Biochemist: What is the target, and where does the nanobody sit on it?

Structural biologist: The target is the divalent-cation tolerance protein CutA from Alphaproteobacteria. The site spans strands, parts of helices and neighbouring loops. All the structures and binding outcomes we discuss come from computation, and none from measurement.

Biochemist: Here is the target sequence: MSDVSLIYTTWPDEKSARQAAAKLLEARMIACANLLPGGTSFFQWQGRVQAETEWVMILKTARGAACAEAVKALHPYEEPAILEWLVEPDGSSAGFLDWVRAETLR

And the starting nanobody: QVQLVESGGGLVQAGGSLRLACIASGRVSSLRLVAWFRQAPGKEREFVAAIELKFGYLYYGESVKGRFTISRDNAKNTVYLQMNRLKPEDTAVYFCAAAEKMLRSFRAPEAYGFWGQGTQVTVSS

Predicted complex (target, then binder):
């Protein structure tokens, strides 16, 4: 049974995230994407704490490594946040995981 | 190396329009991000607009959104800032800036490595 992953990503704007989601869905790299509006990222830059508006997009896929590569190719940042978390099957909705596999492994 | 030259500044009445141009020369193929900043007397540089050159994404400061449009002419290595419905508060020196990567902190002037010398825009009431 193929592993299902969540892919955590961050984007500089809604348009870049939405265009990436559309292309990933068309290519069957993901079963769905959740786009969370209005996030603020805090990080150090040149010795100062920065705050930037970013969009969080969480992707659901049974093709984690291929999806991560596809995200990098679509992303405006050179080194975007792309973090893969494997889903534990025993604690998850089996029908939902089967749906993710069916959408991304056809 | 990259050189940036702004043009199109001047004096205009409130409600009027101007189009600024930022002409890039040198190693222009390495550029990923071009932005406009402005600086009014006694104030810090303020982000106005940016264009990400690989995918074409556009970014605007809140005070100019809906009034200003950034665009690019690839054949001329030129980025334009169309400024409509100008207000006296838009009076500033406008600077073109560029970077060789998409910056996470693209609204911060300190993140940009290449700068033009600036062009004055004055909006009279």
């Amino acid at each position: 049974m193929s592993d299902v992953s969540l892919i955590y990503t961050t984007w500089p704007d809604e348009k870049s995230a939405r265009q990436a989601a559309a292309k990933l869905l068309e290519a069957r790299m993901i079963a769905c994407a959740n786009l969370l509006p209005g996030g603020t990222s805090f990080f150090q830059w040149q010795g100062r704490v920065q705050a930037e508006t970013e969009w969080v997009m969480i992707l659901k896929t049974a093709r984690g490594a291929a999806c991560a590569e596809a995200v990098k190719a679509l992303h405006p940042y050179e080194e975007p946040a792309i973090l893969e978390w494997l889903v534990e099957p025993d604690g998850s909705s089996a029908g939902f995981l089967d749906w993710v596999r069916a959408e991304t492994l056809r | 190396q990259v050189q940036l030259v702004e043009s199109g500044g001047g004096l205009v009445q409130a409600g009027g329009s101007l189009r600024l141009a930022c002409i890039a020369s040198g190693r222009v193929s390495s550029l990923r991000l071009v932005a406009w900043f402005r600086q009014a007397p006694g104030k810090e540089r303020e982000f106005v607009a940016a264009i990400e050159l690989k995918f074409g994404y556009l970014y605007y400061g809140e005070s100019v959104k809906g009034r200003f449009t950034i665009s690019r002419d690839n054949a001329k290595n030129t980025v334009y800032l169309q400024m409509n419905r100008l207000k006296p508060e838009d009076t500033a020196v406008y600077f073109c800036a560029a970077a060789e990567k998409m910056l996470r902190s693209f609204r911060a002037p300190e993140a940009y490595g290449f700068w033009g010398q600036g062009t004055q825009v004055t909006v009279s009431s």

Each variant is compared with the parent sequence, meaning the best design so far. The first edit is S105N in the nanobody's CDR3, where serine only grazes target F43, W45, Q50 and E52. What happens?

Structural biologist: Predicted affinity rises, and S105N enters the parent sequence. Asparagine rests against target F43, W45 and E52 and hydrogen-bonds to Q50. Its extra size probably fills space that serine leaves open.

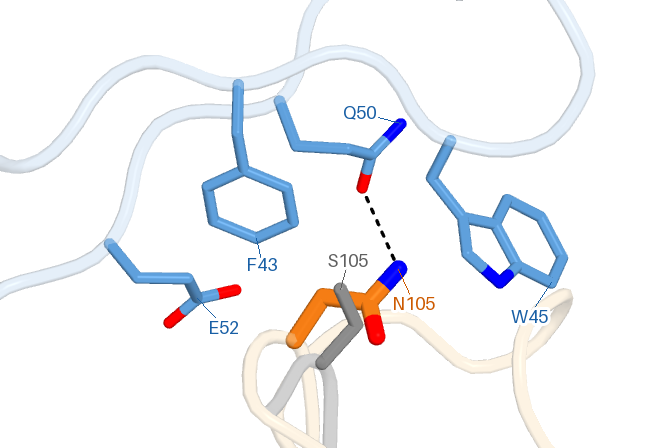
S105N beside target F43, W45, Q50 and E52, with the old side chain gray, the new one orange and target residues blue. These views use one predicted model apiece and draw its polar contacts as dashes; a bond that most other predictions lack is treated as absent in the text.

Biochemist: What about Y59F with F106L? In CDR2, Y59 lies against target P12 and D13 and hydrogen-bonds to D13. In CDR3, F106 brushes target P12 and E52.

Structural biologist: The variant ranks far lower and has no reliable placement on CutA. Phenylalanine lacks tyrosine's hydrogen-bonding hydroxyl, which may matter, but I can't separate the effects of the two edits.

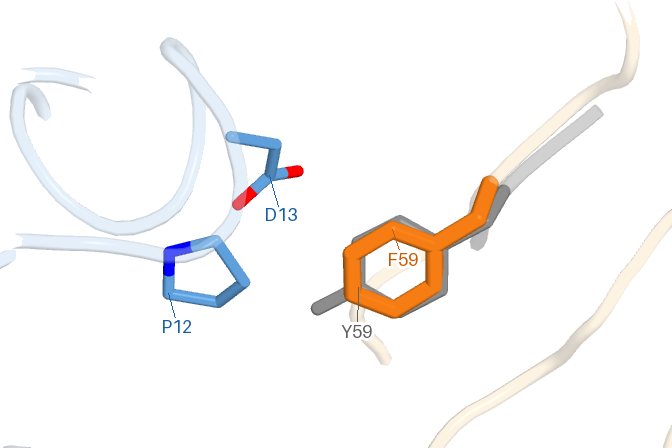
Y59F near target P12 and D13.

Biochemist: Y57, in CDR2, contacts target K15, S16, Q19 and P76, with a hydrogen bond to Q19. How does Y57A fare?

Structural biologist: Predicted affinity falls steeply, and the modelled complex is too uncertain to read contacts from. Alanine presumably can't span the target's helix and its P76 loop as tyrosine does.

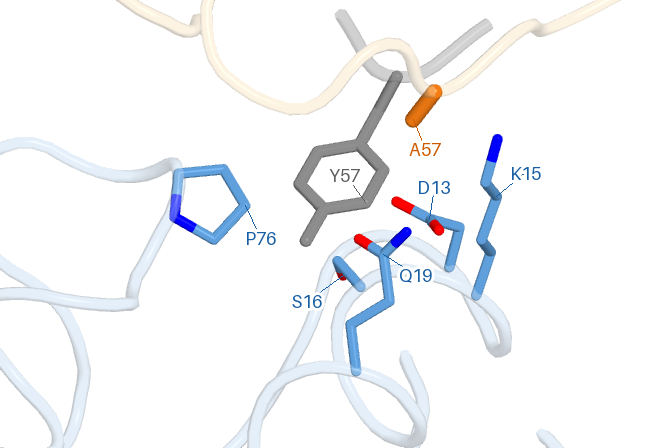
Y57A with target D13, K15, S16, Q19 and P76.

Biochemist: Suppose that tyrosine gets the edit Y57H, together with E52I. The nanobody's own E52, in CDR2, leans on target P76.

Structural biologist: That pair greatly underperforms in silico. Histidine keeps target K15, S16 and the Q19 hydrogen bond but loses P76, which isoleucine hardly reaches. Among other shifts, binder R32 in CDR1 loses its hydrogen bond to the P76 backbone. A looser hold on that proline is a plausible cause, through either edit or both.

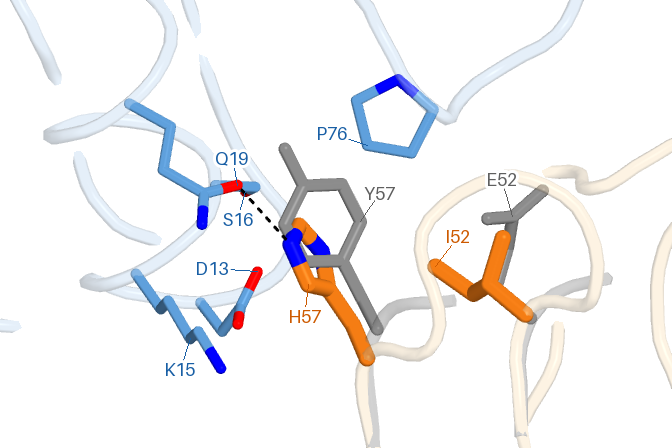
Y57H and E52I with target K15, S16, Q19 and P76.

Biochemist: And Y59H alone, changing the ring that meets target P12 and D13?

Structural biologist: It ranks far below the parent sequence, with no dependable binding geometry. Histidine is aromatic and can hydrogen-bond, but it is shorter and more polar, so it may not reproduce tyrosine's fit.

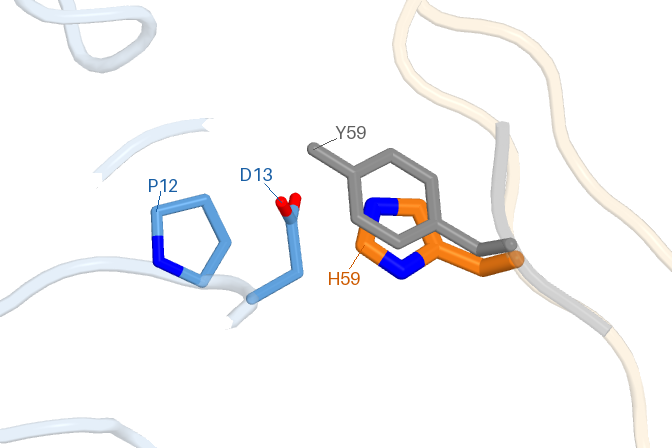
Y59H beside target P12 and D13.

Biochemist: F55 in CDR2 covers target L74, H75 and P76. What does F55M do?

Structural biologist: Predicted affinity falls a long way, and no trustworthy arrangement emerges. Methionine is hydrophobic too, so I suspect this patch favors the flat, rigid shape of a ring.

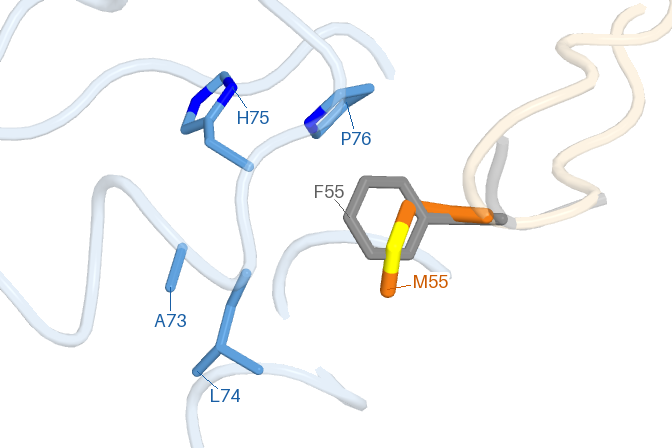
F55M with target A73, L74, H75 and P76.

Biochemist: Next is Y59R with L103K. Y59 has its contacts with target P12 and D13, while L103 in CDR3 just skims target Y77.

Structural biologist: This variant underperforms heavily in silico and can't be positioned with confidence. A positive charge near target D13 sounds attractive, but both edits put charged chains where there were largely nonpolar ones, and either might be responsible.

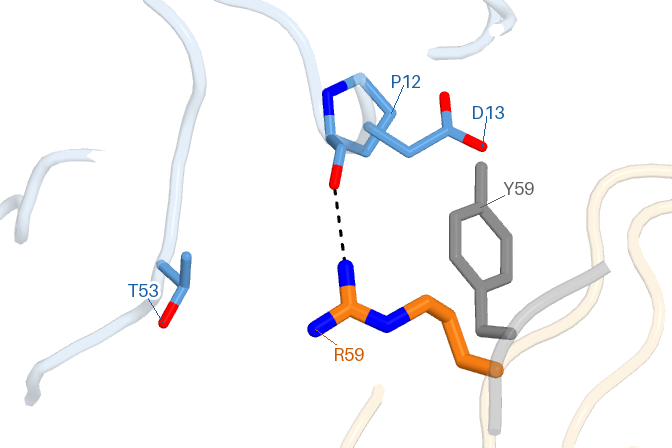
Y59R near target P12, D13 and T53.

Biochemist: How about N105P with A111W, both in CDR3? N105 touches target F43, W45 and E52 and hydrogen-bonds to Q50, and A111 touches target W45.

Structural biologist: The variant ranks higher, so both edits are carried forward. Proline keeps that packing without the hydrogen bond, and tryptophan lies against target W45. Binder K101 and L103 now reach target E78, and binder M102 forms a backbone-to-backbone hydrogen bond with it. Meanwhile, binder F55 loses target H75, and binder R104 loses its bond to the target's E79 backbone. Proline may stiffen the loop in a useful shape, though this pair doesn't isolate its effect.

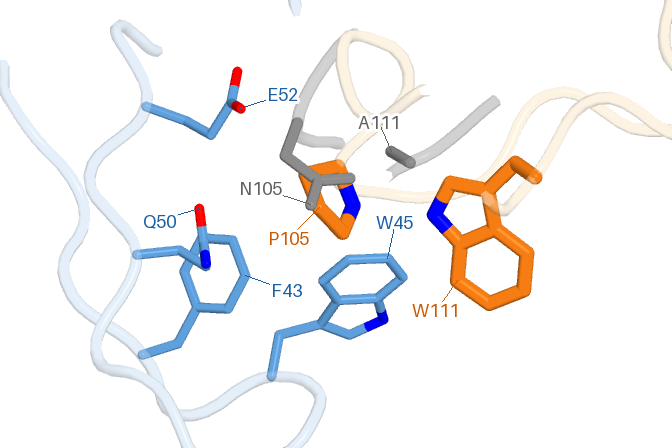
N105P and A111W with target F43, W45, Q50 and E52.

Biochemist: Binder Y57 still bridges target K15, S16, Q19 and P76. What is the result of Y57R?

Structural biologist: A large fall in predicted affinity. Arginine contacts target K15 and hydrogen-bonds to S16 and Q19, but leaves P76. Even a new salt bridge from binder E110 to target R48 doesn't compensate. Polar contacts seem a poor substitute for the ring's packing.

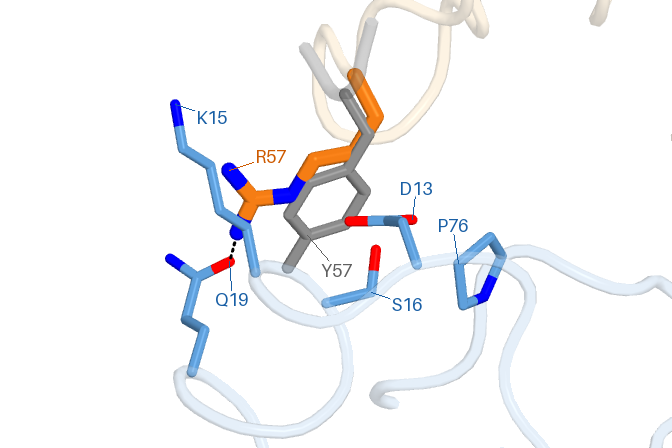
Y57R among target D13, K15, S16, Q19 and P76.

Biochemist: What about E52M, at the binder glutamate that rests on target P76?

Structural biologist: It ranks lower. Methionine still meets P76, but binder R32 loses its hydrogen bond to that residue's backbone, as it does in the variant containing E52I. The glutamate may help position R32.

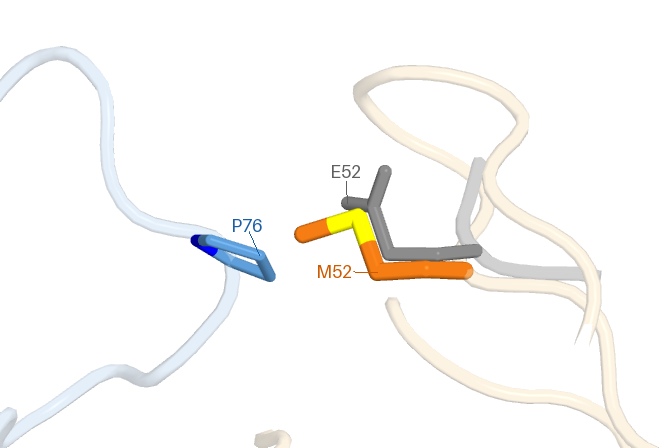
Binder edit E52M next to target P76.

Biochemist: And Y59M, putting a flexible chain where tyrosine meets target P12 and D13?

Structural biologist: Predicted affinity falls sharply, leaving the nanobody's placement unclear. Methionine offers neither the ring nor the hydroxyl, and both probably contribute.

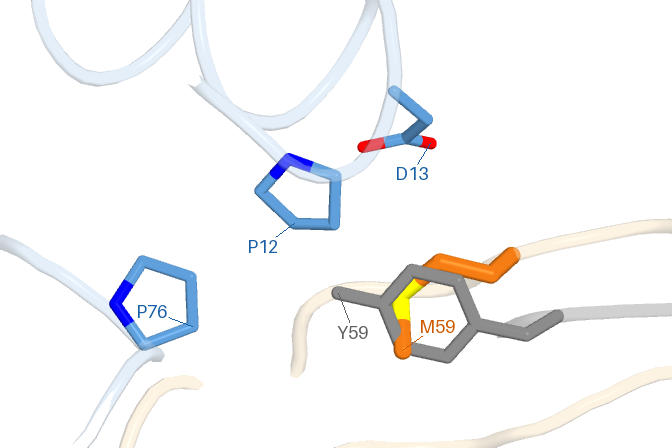
Y59M with target P12, D13 and P76.

Biochemist: Binder L103 now sits against target E78. How does L103P compare?

Structural biologist: It underperforms by a wide margin in silico. Proline makes only glancing contact with target Y77, and binder F106 loses its packing on that tyrosine. Proline restricts the backbone and removes its amide hydrogen, which may distort this part of CDR3.

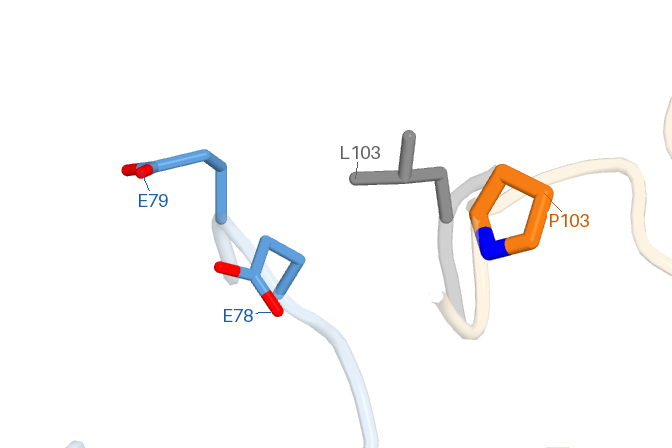
L103P beside target E78 and E79.

Biochemist: What does Y57T do, in place of the ring between the target's Q19 helix and P76?

Structural biologist: Predicted affinity falls. Threonine touches target D13 instead of tyrosine's partners, so it apparently can't bridge the gap. The contacts don't establish why it costs less than alanine or arginine.

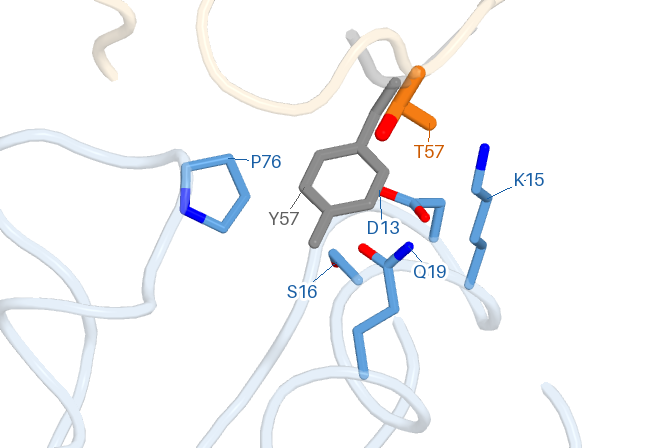
Y57T with target D13, K15, S16, Q19 and P76.

Biochemist: And Y59L, at the tyrosine that covers target P12 and hydrogen-bonds to D13?

Structural biologist: It ranks lower, though less severely than the other variants at this position. Leucine preserves packing with target P12 and D13, which may soften the loss. The D13 hydrogen bond goes, however, and binder Y57 loses its contact with target K15 and its bond to Q19.

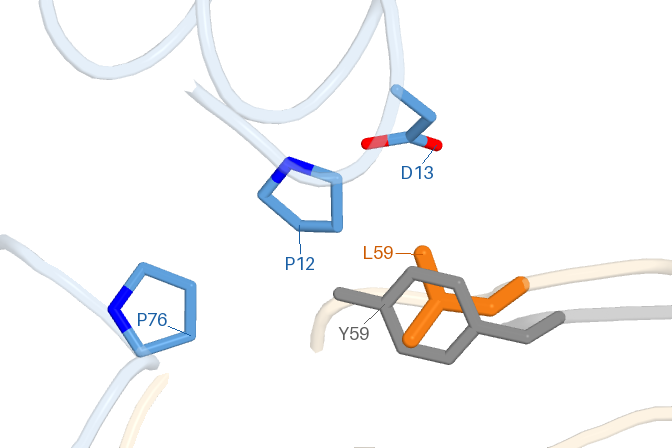
Y59L near target P12, D13 and P76.

Biochemist: Binder W111 lies against target W45. What happens with W111G?

Structural biologist: Predicted affinity is essentially unchanged, and the parent sequence keeps tryptophan. Glycine makes no lasting contact, while binder P105 gains target Q50 and binder F106 gains target P12. The large ring looks dispensable, which suggests that proline is the more useful half of the N105P and A111W pair.

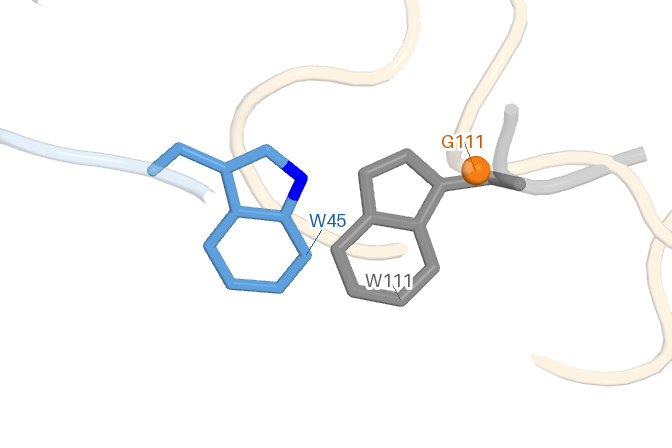
W111G beside target W45.

Biochemist: Then P105A, where proline nestles against target F43, W45 and E52?

Structural biologist: That underperforms in silico. Alanine keeps only target F43. Since asparagine also ranks above serine here, filling this space seems to matter, and proline's rigidity may add to that.

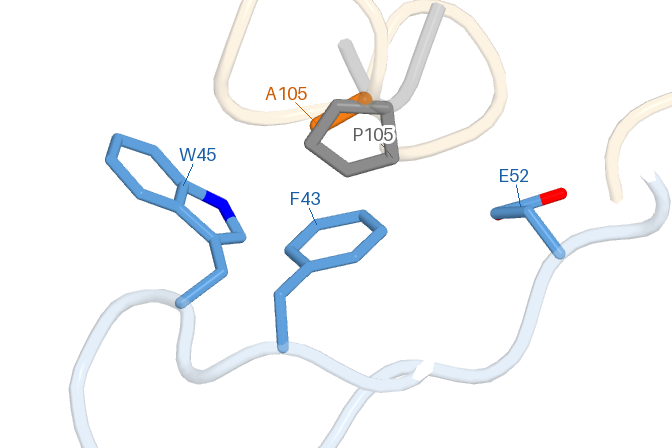
P105A with target F43, W45 and E52.

Biochemist: R104 in CDR3 lies along target F43, E54 and Y77 and forms a salt bridge with E54. What about R104F?

Structural biologist: It outperforms the parent sequence in silico, and the edit is kept. Phenylalanine contacts target F43, E52, E54 and Y77. Binder F55 regains target H75, binder F106 reaches target P12, and binder E110 hydrogen-bonds to target W45. Despite the nearby acids, packing a ring against the target's aromatic residues appears to be worth more than the salt bridge.

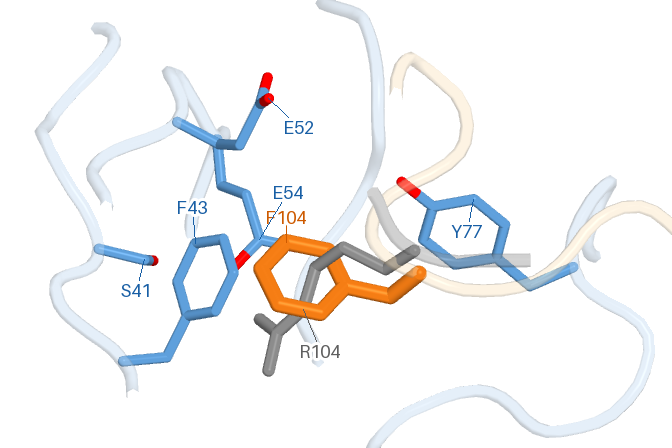
R104F among target S41, F43, E52, E54 and Y77.

Biochemist: How does Y57G with F104Y fare? Y57 holds target K15, S16, Q19 and P76, and F104 meets target F43, E52, E54 and Y77.

Structural biologist: It ranks far lower. Glycine has no persistent contact, while the new tyrosine keeps target F43, E54 and Y77 but loses E52. The earlier Y57 edits make glycine the likelier cause, and F104Y can't be judged on its own.

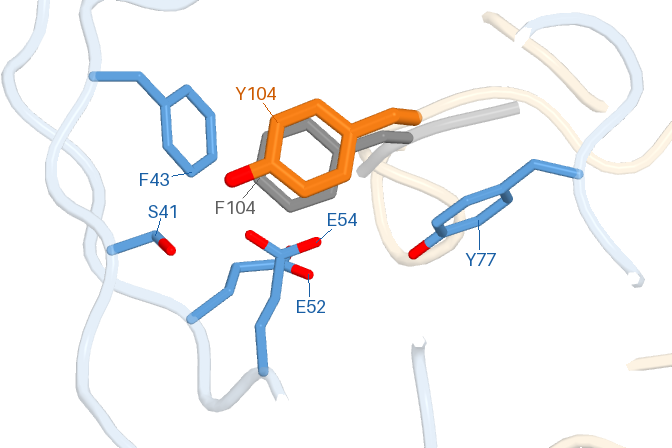
F104Y with target S41, F43, E52, E54 and Y77.

Biochemist: Which design comes out best overall?

Structural biologist: The one carrying R104F, S105P and A111W relative to the start. It ranks far higher than the starting nanobody, and its interface is predicted with confidence.

Its sequence is: QVQLVESGGGLVQAGGSLRLACIASGRVSSLRLVAWFRQAPGKEREFVAAIELKFGYLYYGESVKGRFTISRDNAKNTVYLQMNRLKPEDTAVYFCAAAEKMLFPFRAPEWYGFWGQGTQVTVSS

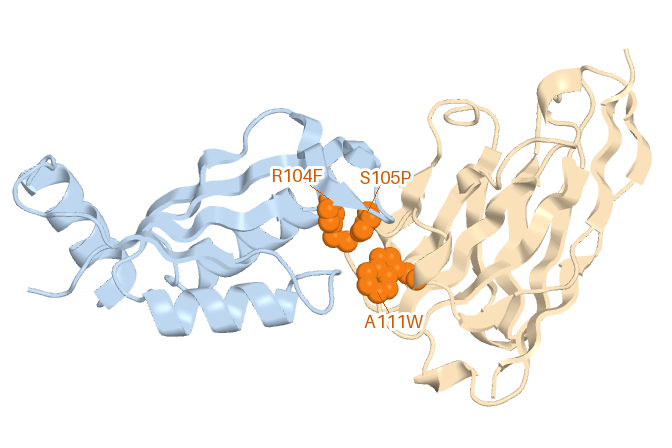
The whole final complex, with the target pale blue, the binder pale orange and side chains that differ from the start as orange spheres.

Biochemist: So what does this target want from a binder?

Structural biologist: In CDR2, the predictions favor specific aromatic residues. Binder F55 covers target L74, H75 and P76. Binder Y57 reaches from the target's helix to P76 and hydrogen-bonds to Q19, while binder Y59 covers target P12 and hydrogen-bonds to D13. At binder position 52, glutamate is preferred to methionine.

In CDR3, they favor phenylalanine at 104, against target F43 and Y77, and proline at 105, against target F43 and W45. Leucine suits position 103, next to the backbone hydrogen bond between binder M102 and target E78. Position 111 appears to need no large side chain.

The predictions argue against replacing the rings at binder positions 55, 57 and 59 with small, flexible or charged side chains, against histidine at 59, and against proline at 103. They also caution against choosing a residue by charge alone, since at 104 a well-fitted ring ranks above a salt-bridging arginine.